Biochemist: A tyrosine stands out next to the C terminus of our target, a vertebrate cystatin-B-like protein. The target reads: MAMMCGGVGCAVPANAETQAMCDQVKVKVEEHTGKKFDKFVAVSFKEQCVHGTNFFIQVDIGNEEYLHFRVHKALTCDEGGKLSLHSVQEGKRQGDEIKYF

The starting minibinder, of 91 residues, reads: SLLQLRLLRRLVRRIVRVARKYFSKEQTAAVREDLNLIVRESKSAEEAIMYIRRFHVTVAEETLSSRDARRFKRRARRLIRRAARRLRAAA

This is the structural model for those sequences.
Amino acid sequence: MAMMCGGVGCAVPANAETQAMCDQVKVKVEEHTGKKFDKFVAVSFKEQCVHGTNFFIQVDIGNEEYLHFRVHKALTCDEGGKLSLHSVQEGKRQGDEIKYF
Amino acid sequence: SLLQLRLLRRLVRRIVRVARKYFSKEQTAAVREDLNLIVRESKSAEEAIMYIRRFHVTVAEETLSSRDARRFKRRARRLIRRAARRLRAAA
Repeated sequence: MAMMCGGVGCAVPANAETQAMCDQVKVKVEEHTGKKFDKFVAVSFKEQCVHGTNFFIQVDIGNEEYLHFRVHKALTCDEGGKLSLHSVQEGKRQGDEIKYF
Repeated sequence: SLLQLRLLRRLVRRIVRVARKYFSKEQTAAVREDLNLIVRESKSAEEAIMYIRRFHVTVAEETLSSRDARRFKRRARRLIRRAARRLRAAA
């Protein structure tokens, strides 16, 4: 009967923790895209429970261009939740909705 | 156990088959990856079922229209319940 609705689907403004996750995976995002980013500012995110948490993050990379990427944060508490970059979508614009990918 | 793992993998395949009817091709691949992650990282079949139950509701509600989410959730729930019953019998 009870539904699990609270932790997924609403874009939330980025906070310091969001930016920290982005900073930790920035090099991997640069490797994945073949680009170097002078600006890499988290704007918003959605989270989704799996085993651990998927974060879908919108990042401002300058020149009116944005990235959406997903990072998995592992459940293990003794490691602080290992981050793994899974997917990157390039060519996003301001206002593009973060969608499940 | 090997039997429990096989039952979980079958459940994943069946949920993915249902997902193809409602999710885009890219999103269906993401559903498969996330379900496989749950099975791989869970410490028991009971834990895997718990996370699969939570995940199928949340991904549907965040991704699909209300109508499609309701239809996907109904079909996936039946599969999950059947798998859970079989897993308990196999324990």

Structural biologist: That is target Tyr100, which meets the binder's second and third helices. Target Val50 and His51 form a loop nearby. All the structures and outcomes here are computed, and none is measured.

Biochemist: Is the binder mutant with p.Ile38His and p.Glu47Asn predicted to enhance affinity, reduce it, or be neutral?

Structural biologist: To reduce it greatly. Ile38 rests against target Val50, whereas histidine only grazes the loop, and Asn47 lacks the glutamate's hydrogen bond to target His51. Either loss could be responsible.

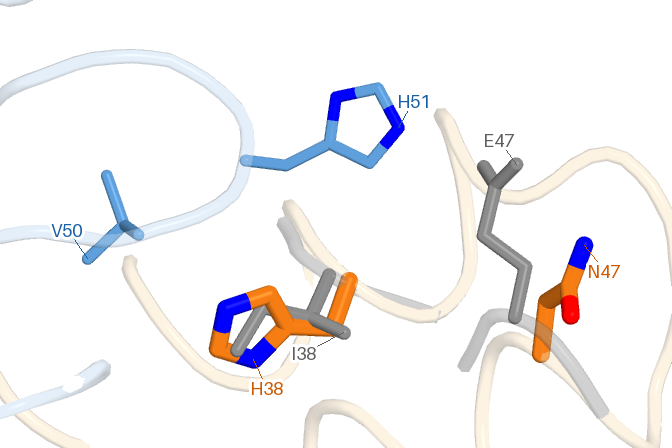
Changes p.Ile38His and p.Glu47Asn near target Val50 and His51, with old side chains gray, new ones orange and target residues blue. Each close-up shows one of several predicted models, with close polar atoms joined by dashes; only those that persist from model to model count as bonds in the text.

Biochemist: Is p.Val59Thr expected to keep, gain or lose binding?

Structural biologist: Likely to gain it. Threonine keeps valine's shape and its contact with target Tyr100, while its hydroxyl adds a hydrogen bond to target Gln48, a plausible source of the gain. This becomes the working design.

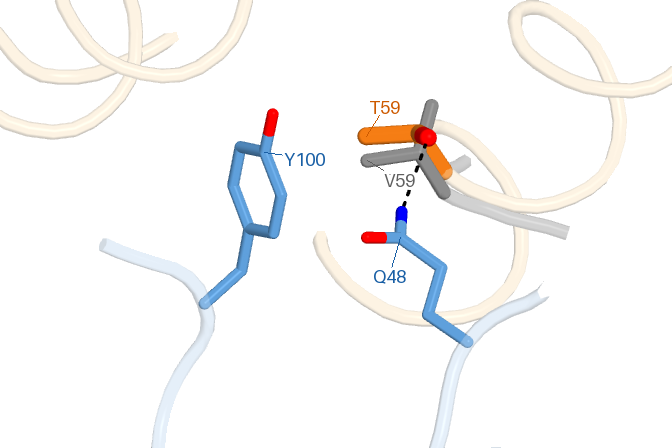
Change p.Val59Thr beside target Gln48 and Tyr100.

Biochemist: Which way does predicted affinity move with p.Thr59Phe?

Structural biologist: Downward. Phenylalanine still touches target Tyr100 but cannot hydrogen-bond to Gln48. Binder Gln27 and Thr63 also lose interactions with Tyr100, suggesting that the ring disturbs the fit.

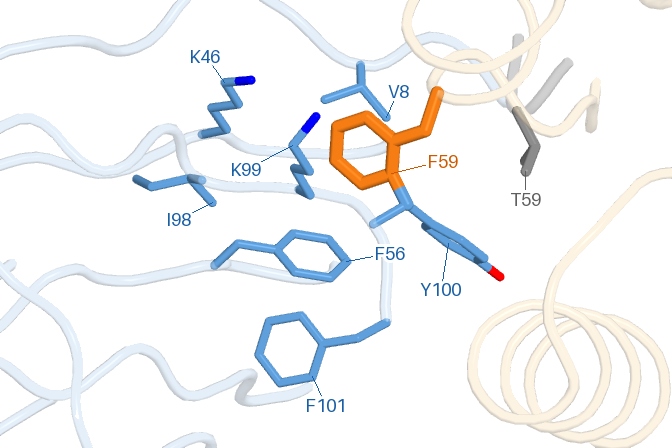
Change p.Thr59Phe near target Phe56 and Tyr100, with the old binder laid onto the new pose.

Biochemist: Would p.Tyr51Thr make the binder better?

Structural biologist: Probably not; it looks much worse. The binder's tyrosine covers target Val50 and His51, while threonine reaches only Val50. It seems too short to span the loop.

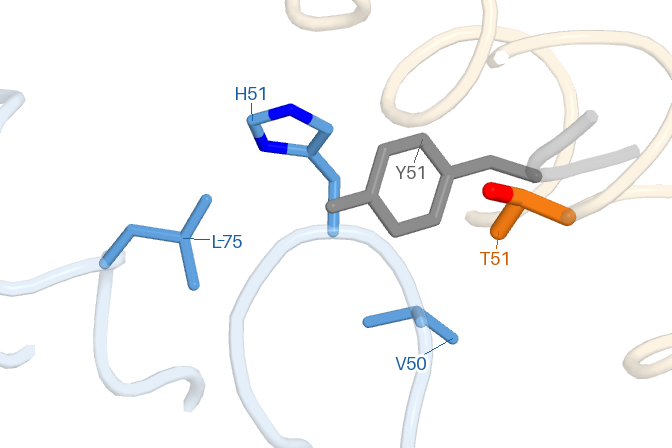
Change p.Tyr51Thr near target Val50, His51 and Leu75.

Biochemist: Does p.Asp34Asn with p.Glu62Met at least match the working design?

Structural biologist: No, it is predicted to fall far short. Asn34 keeps hydrogen bonds to target Asn54 and Tyr100 but, being neutral, loses the salt bridge to Arg70. Met62 trades target Val8 for Lys46, Phe56 and Tyr100. The backbone at binder positions 30 and 31 also stops bonding to Tyr100. I suspect the lost charge, though the changes come together.

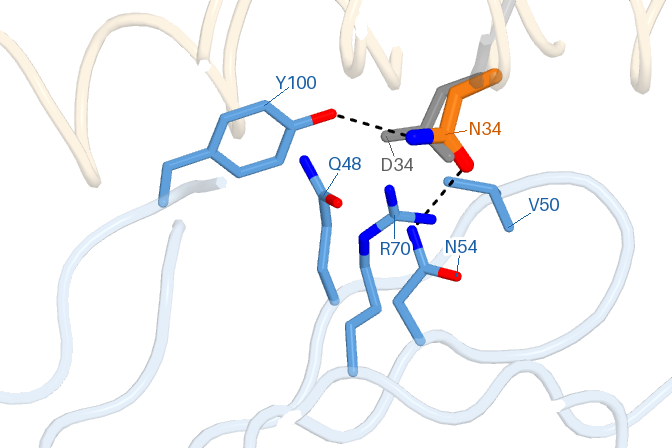
Change p.Asp34Asn among target Asn54, Arg70 and Tyr100.

Biochemist: With p.Glu47Asp and p.Glu62Tyr, does the binder hold on any differently?

Structural biologist: Yes, its modelled hold weakens. The shorter Asp47 loses the hydrogen bond to target His51. Tyr62 keeps target Val8 and adds Gly9, Lys46 and Tyr100, so extra contact alone does not ensure improvement.

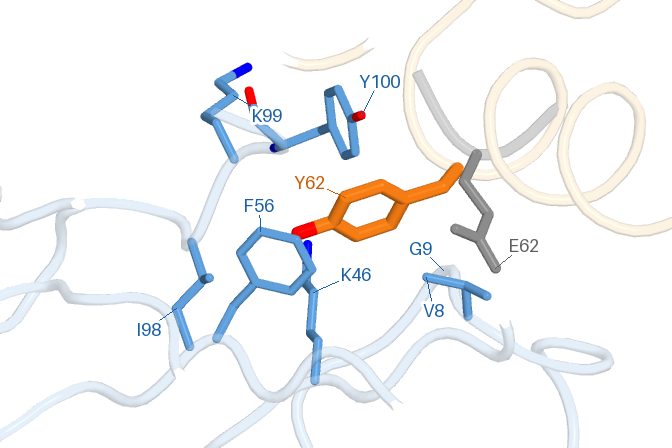
Change p.Glu62Tyr near target Val8, Gly9, Lys46 and Tyr100.

Biochemist: How would you categorise p.Ala30Phe with p.Thr63Val?

Structural biologist: As strongly affinity-reducing in the prediction. Both positions keep their target partners, but binder Gln27 lets go of target Tyr100, and binder Val31 no longer lies against it. Bulk at position 30 may push these neighbours away, although Val63 could contribute.

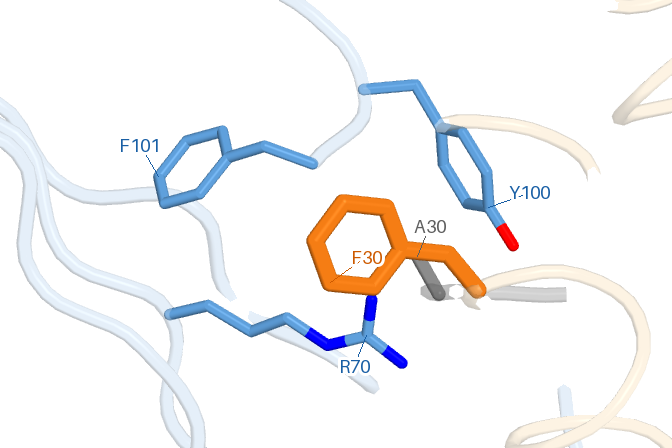
Change p.Ala30Phe beside target Tyr100 and Phe101.

Biochemist: Should p.Ala30Leu alone keep, gain or lose binding?

Structural biologist: It is likely to lose a great deal. Leucine touches target Tyr100 and Phe101 as alanine does, yet hydrogen bonds vanish between binder Gln27 and Tyr100, and between binder Glu33 and target His86. I infer that there is little room here.

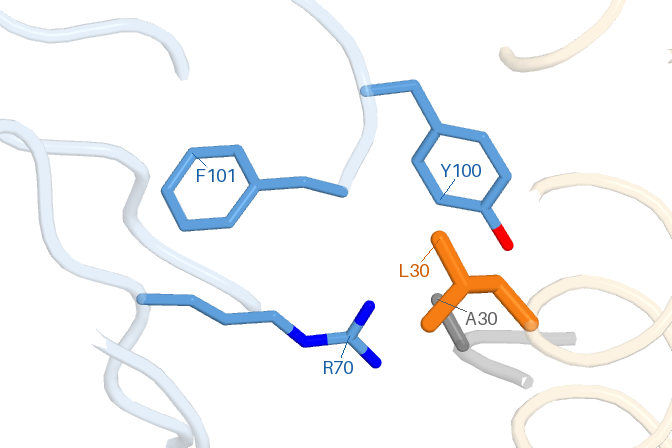
Change p.Ala30Leu near target Arg70, Tyr100 and Phe101.

Biochemist: Where does affinity go with p.Tyr51Phe and p.Thr63Glu?

Structural biologist: Its predicted level stays about the same. Phe51 still covers target Val50 and His51, suggesting that the ring matters more than the hydroxyl. Glu63 keeps contact with target Tyr100 and adds a hydrogen bond to its backbone. Neither change is carried forward.

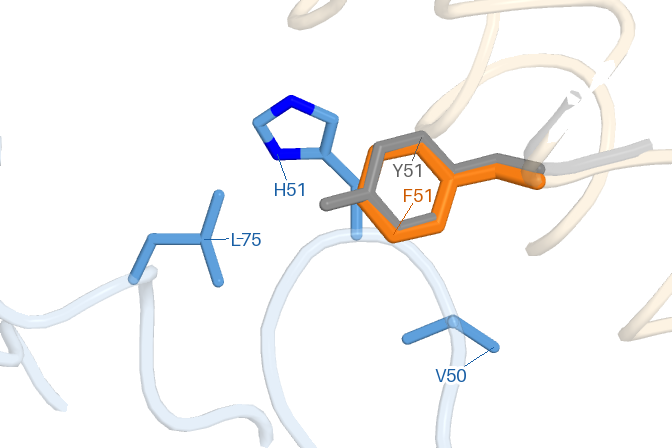
Change p.Tyr51Phe beside target Val50 and His51.

Biochemist: Would p.Glu26Thr with p.Tyr51Arg be an improvement?

Structural biologist: Probably not; it looks far worse. The pair removes Glu26, which touches target Gln89 and Phe101, and puts a flexible charge where the ring covers the loop. The mutant has no reliable predicted placement, so contacts cannot explain the result.

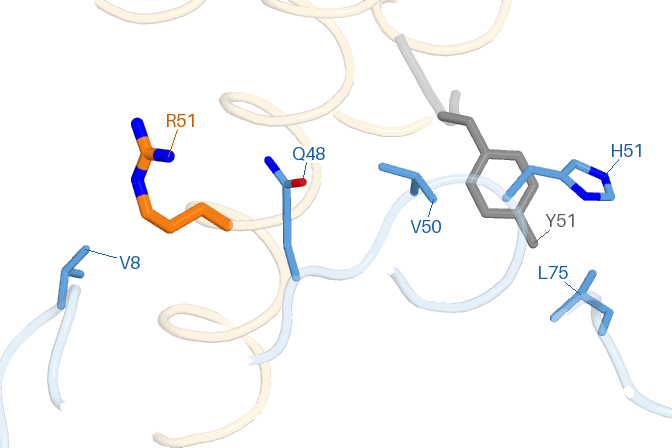
Change p.Tyr51Arg near target Val50 and His51, with the mutant laid onto the earlier design's pose.

Biochemist: Is p.Glu26Tyr with p.Tyr51Val at least as good as the working design?

Structural biologist: No, it is predicted to miss by a wide margin. Tyr26 finds no lasting partner to replace target Gln89 and Phe101. Val51 keeps target Val50 but loses His51, as threonine does, again suggesting insufficient reach.

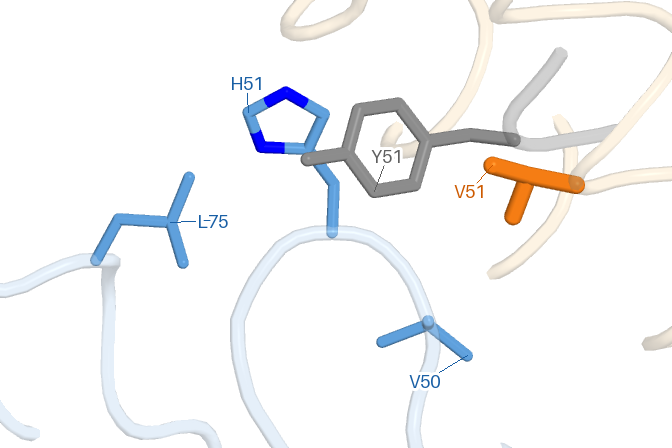
Change p.Tyr51Val near target Val50 and His51.

Biochemist: If we swap in p.Glu41Lys and p.Glu62Met, does the grip differ?

Structural biologist: Yes, it is expected to hold better. Glu41 sits near the like charge of target Glu79; lysine removes that repulsion, keeps the His51 contact and forms a salt bridge with target Asp78. Met62 leaves target Val8 to lie against Lys46, Phe56, Lys99 and Tyr100, whose rings and long aliphatic stems suit a flexible, nonpolar chain. Either change could help, and both enter the working design.

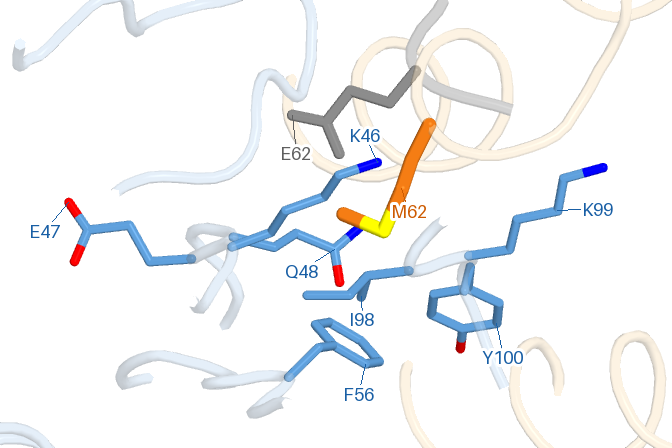
Change p.Glu62Met among target Lys46, Phe56, Lys99 and Tyr100.

Biochemist: Is p.Asp34Thr with p.Glu47Asn enhancing, reducing or neutral for affinity?

Structural biologist: Sharply reducing, as modelled. Thr34 still hydrogen-bonds to target Tyr100 but loses Asn54 and Arg70. Glu47 only brushes target His51 in the working design and Asn47 makes no stable contact, so position 34 is the likelier cause.

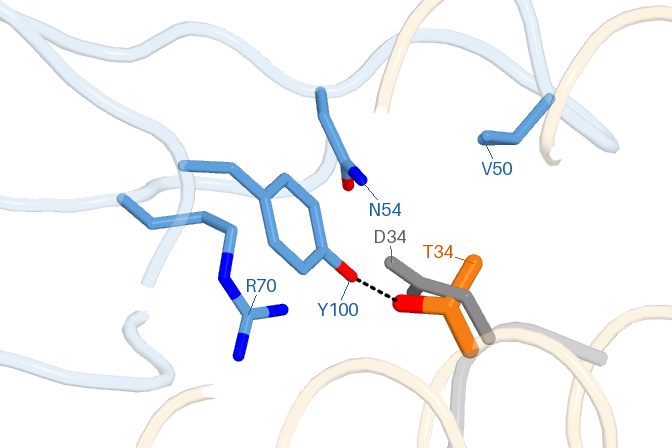
Change p.Asp34Thr near target Asn54, Arg70 and Tyr100.

Biochemist: What is expected for binding with p.Asp34Trp and p.Ser42Thr?

Structural biologist: Likely a heavy loss. Ser42 hardly reaches target His51, whereas Asp34 sits in a polar cluster that a large indole would probably disrupt. That is conjecture, because the prediction settles on no dependable arrangement.

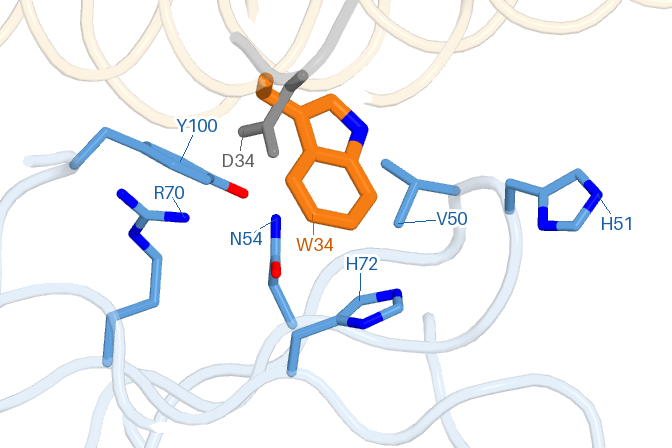
Change p.Asp34Trp near target Asn54, Arg70 and Tyr100.

Biochemist: Which direction does predicted affinity take with p.Asp34Ile?

Structural biologist: Steeply downward. Isoleucine touches target Val50 and Phe101 but makes none of the aspartate's polar bonds. Binder residues 27, 30 and 31 also lose their hydrogen bonds to target Tyr100. The carboxylate appears to organise this whole patch.

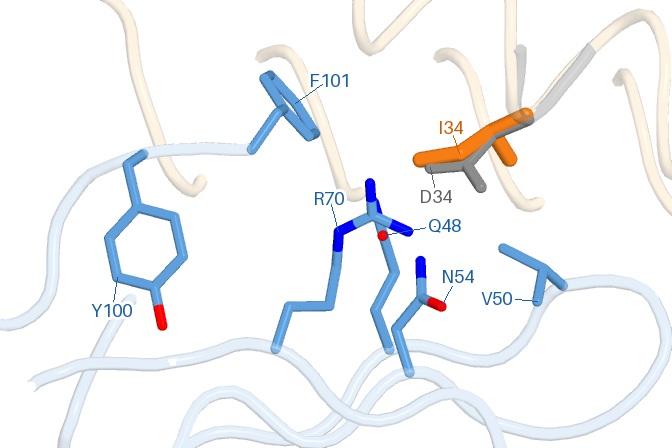
Change p.Asp34Ile near target Val50, Tyr100 and Phe101.

Biochemist: Would p.Ala30Ser with p.Thr63Gly make the binder better?

Structural biologist: Probably, yes. Serine stays small and adds a hydrogen bond to the backbone of target Phe101. Gly63 gives up threonine's bond to the target Tyr100 backbone, but binder Met62 gains one through its own backbone, perhaps because the helix settles closer. The credit cannot be divided, and both changes join the working design.

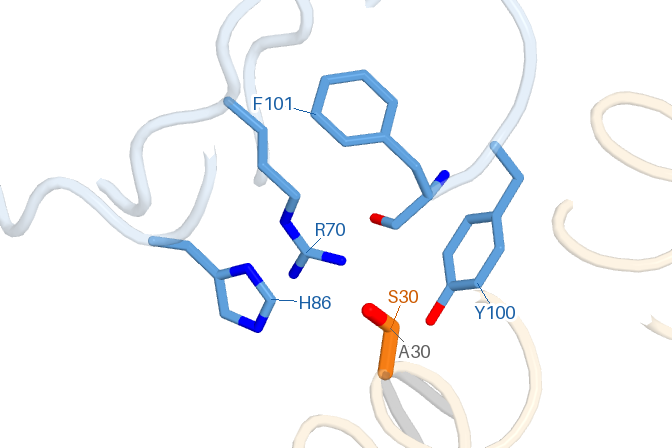
Change p.Ala30Ser beside target Tyr100 and Phe101.

Biochemist: Does p.Thr59Leu with p.Met62Glu equal or surpass the working design?

Structural biologist: No, the prediction puts it far below. Leu59 still touches target Tyr100 but loses the bond to Gln48, as does binder Thr58. Glu62 gains a salt bridge with target Lys46 while abandoning Phe56, Lys99 and Tyr100, which apparently does not repay the combined losses.

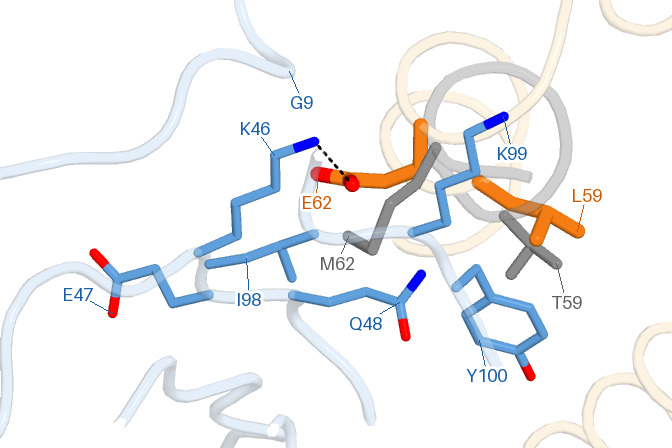
Changes p.Thr59Leu and p.Met62Glu near target Lys46, Gln48 and Tyr100.

Biochemist: Which design is best overall?

Structural biologist: The one carrying p.Ala30Ser, p.Glu41Lys, p.Thr59Thr's predecessor replaced through p.Val59Thr, p.Glu62Met and p.Thr63Gly. Its interface is confidently modelled, and it is predicted to bind far better than the start. It reads: SLLQLRLLRRLVRRIVRVARKYFSKEQTASVREDLNLIVRKSKSAEEAIMYIRRFHVTTAEMGLSSRDARRFKRRARRLIRRAARRLRAAA

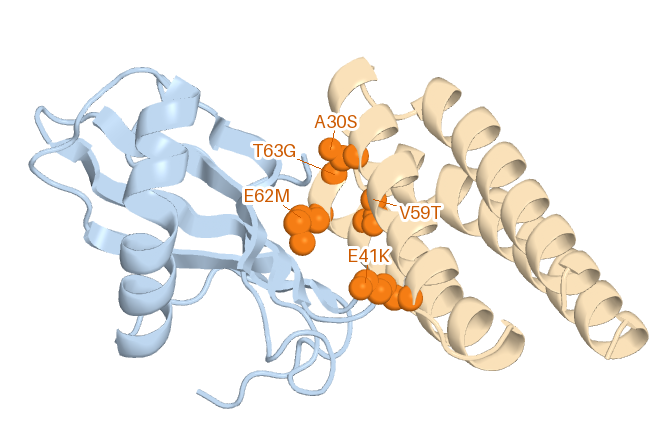
The whole final complex, with the target pale blue, the binder pale orange and side chains that differ from the start as orange spheres.

Biochemist: So what does this target want from a binder?

Structural biologist: The predictions favor surrounding target Tyr100 with both helices, using binder Gln27, Ser30, Val31, Asp34, Phe55, Thr59 and Met62. They favor aspartate at 34 to link target Asn54, Arg70 and Tyr100, an aromatic ring at 51 across target Val50 and His51, and threonine at 59 for target Gln48. Lysine at 41 near the target's acidic residues, methionine at 62, serine at 30 and glycine at 63 are favored too, though only as parts of paired changes. They disfavor bulk at 30, large nonpolar side chains at 59, short ones at 51, and removing the negative charge at 34.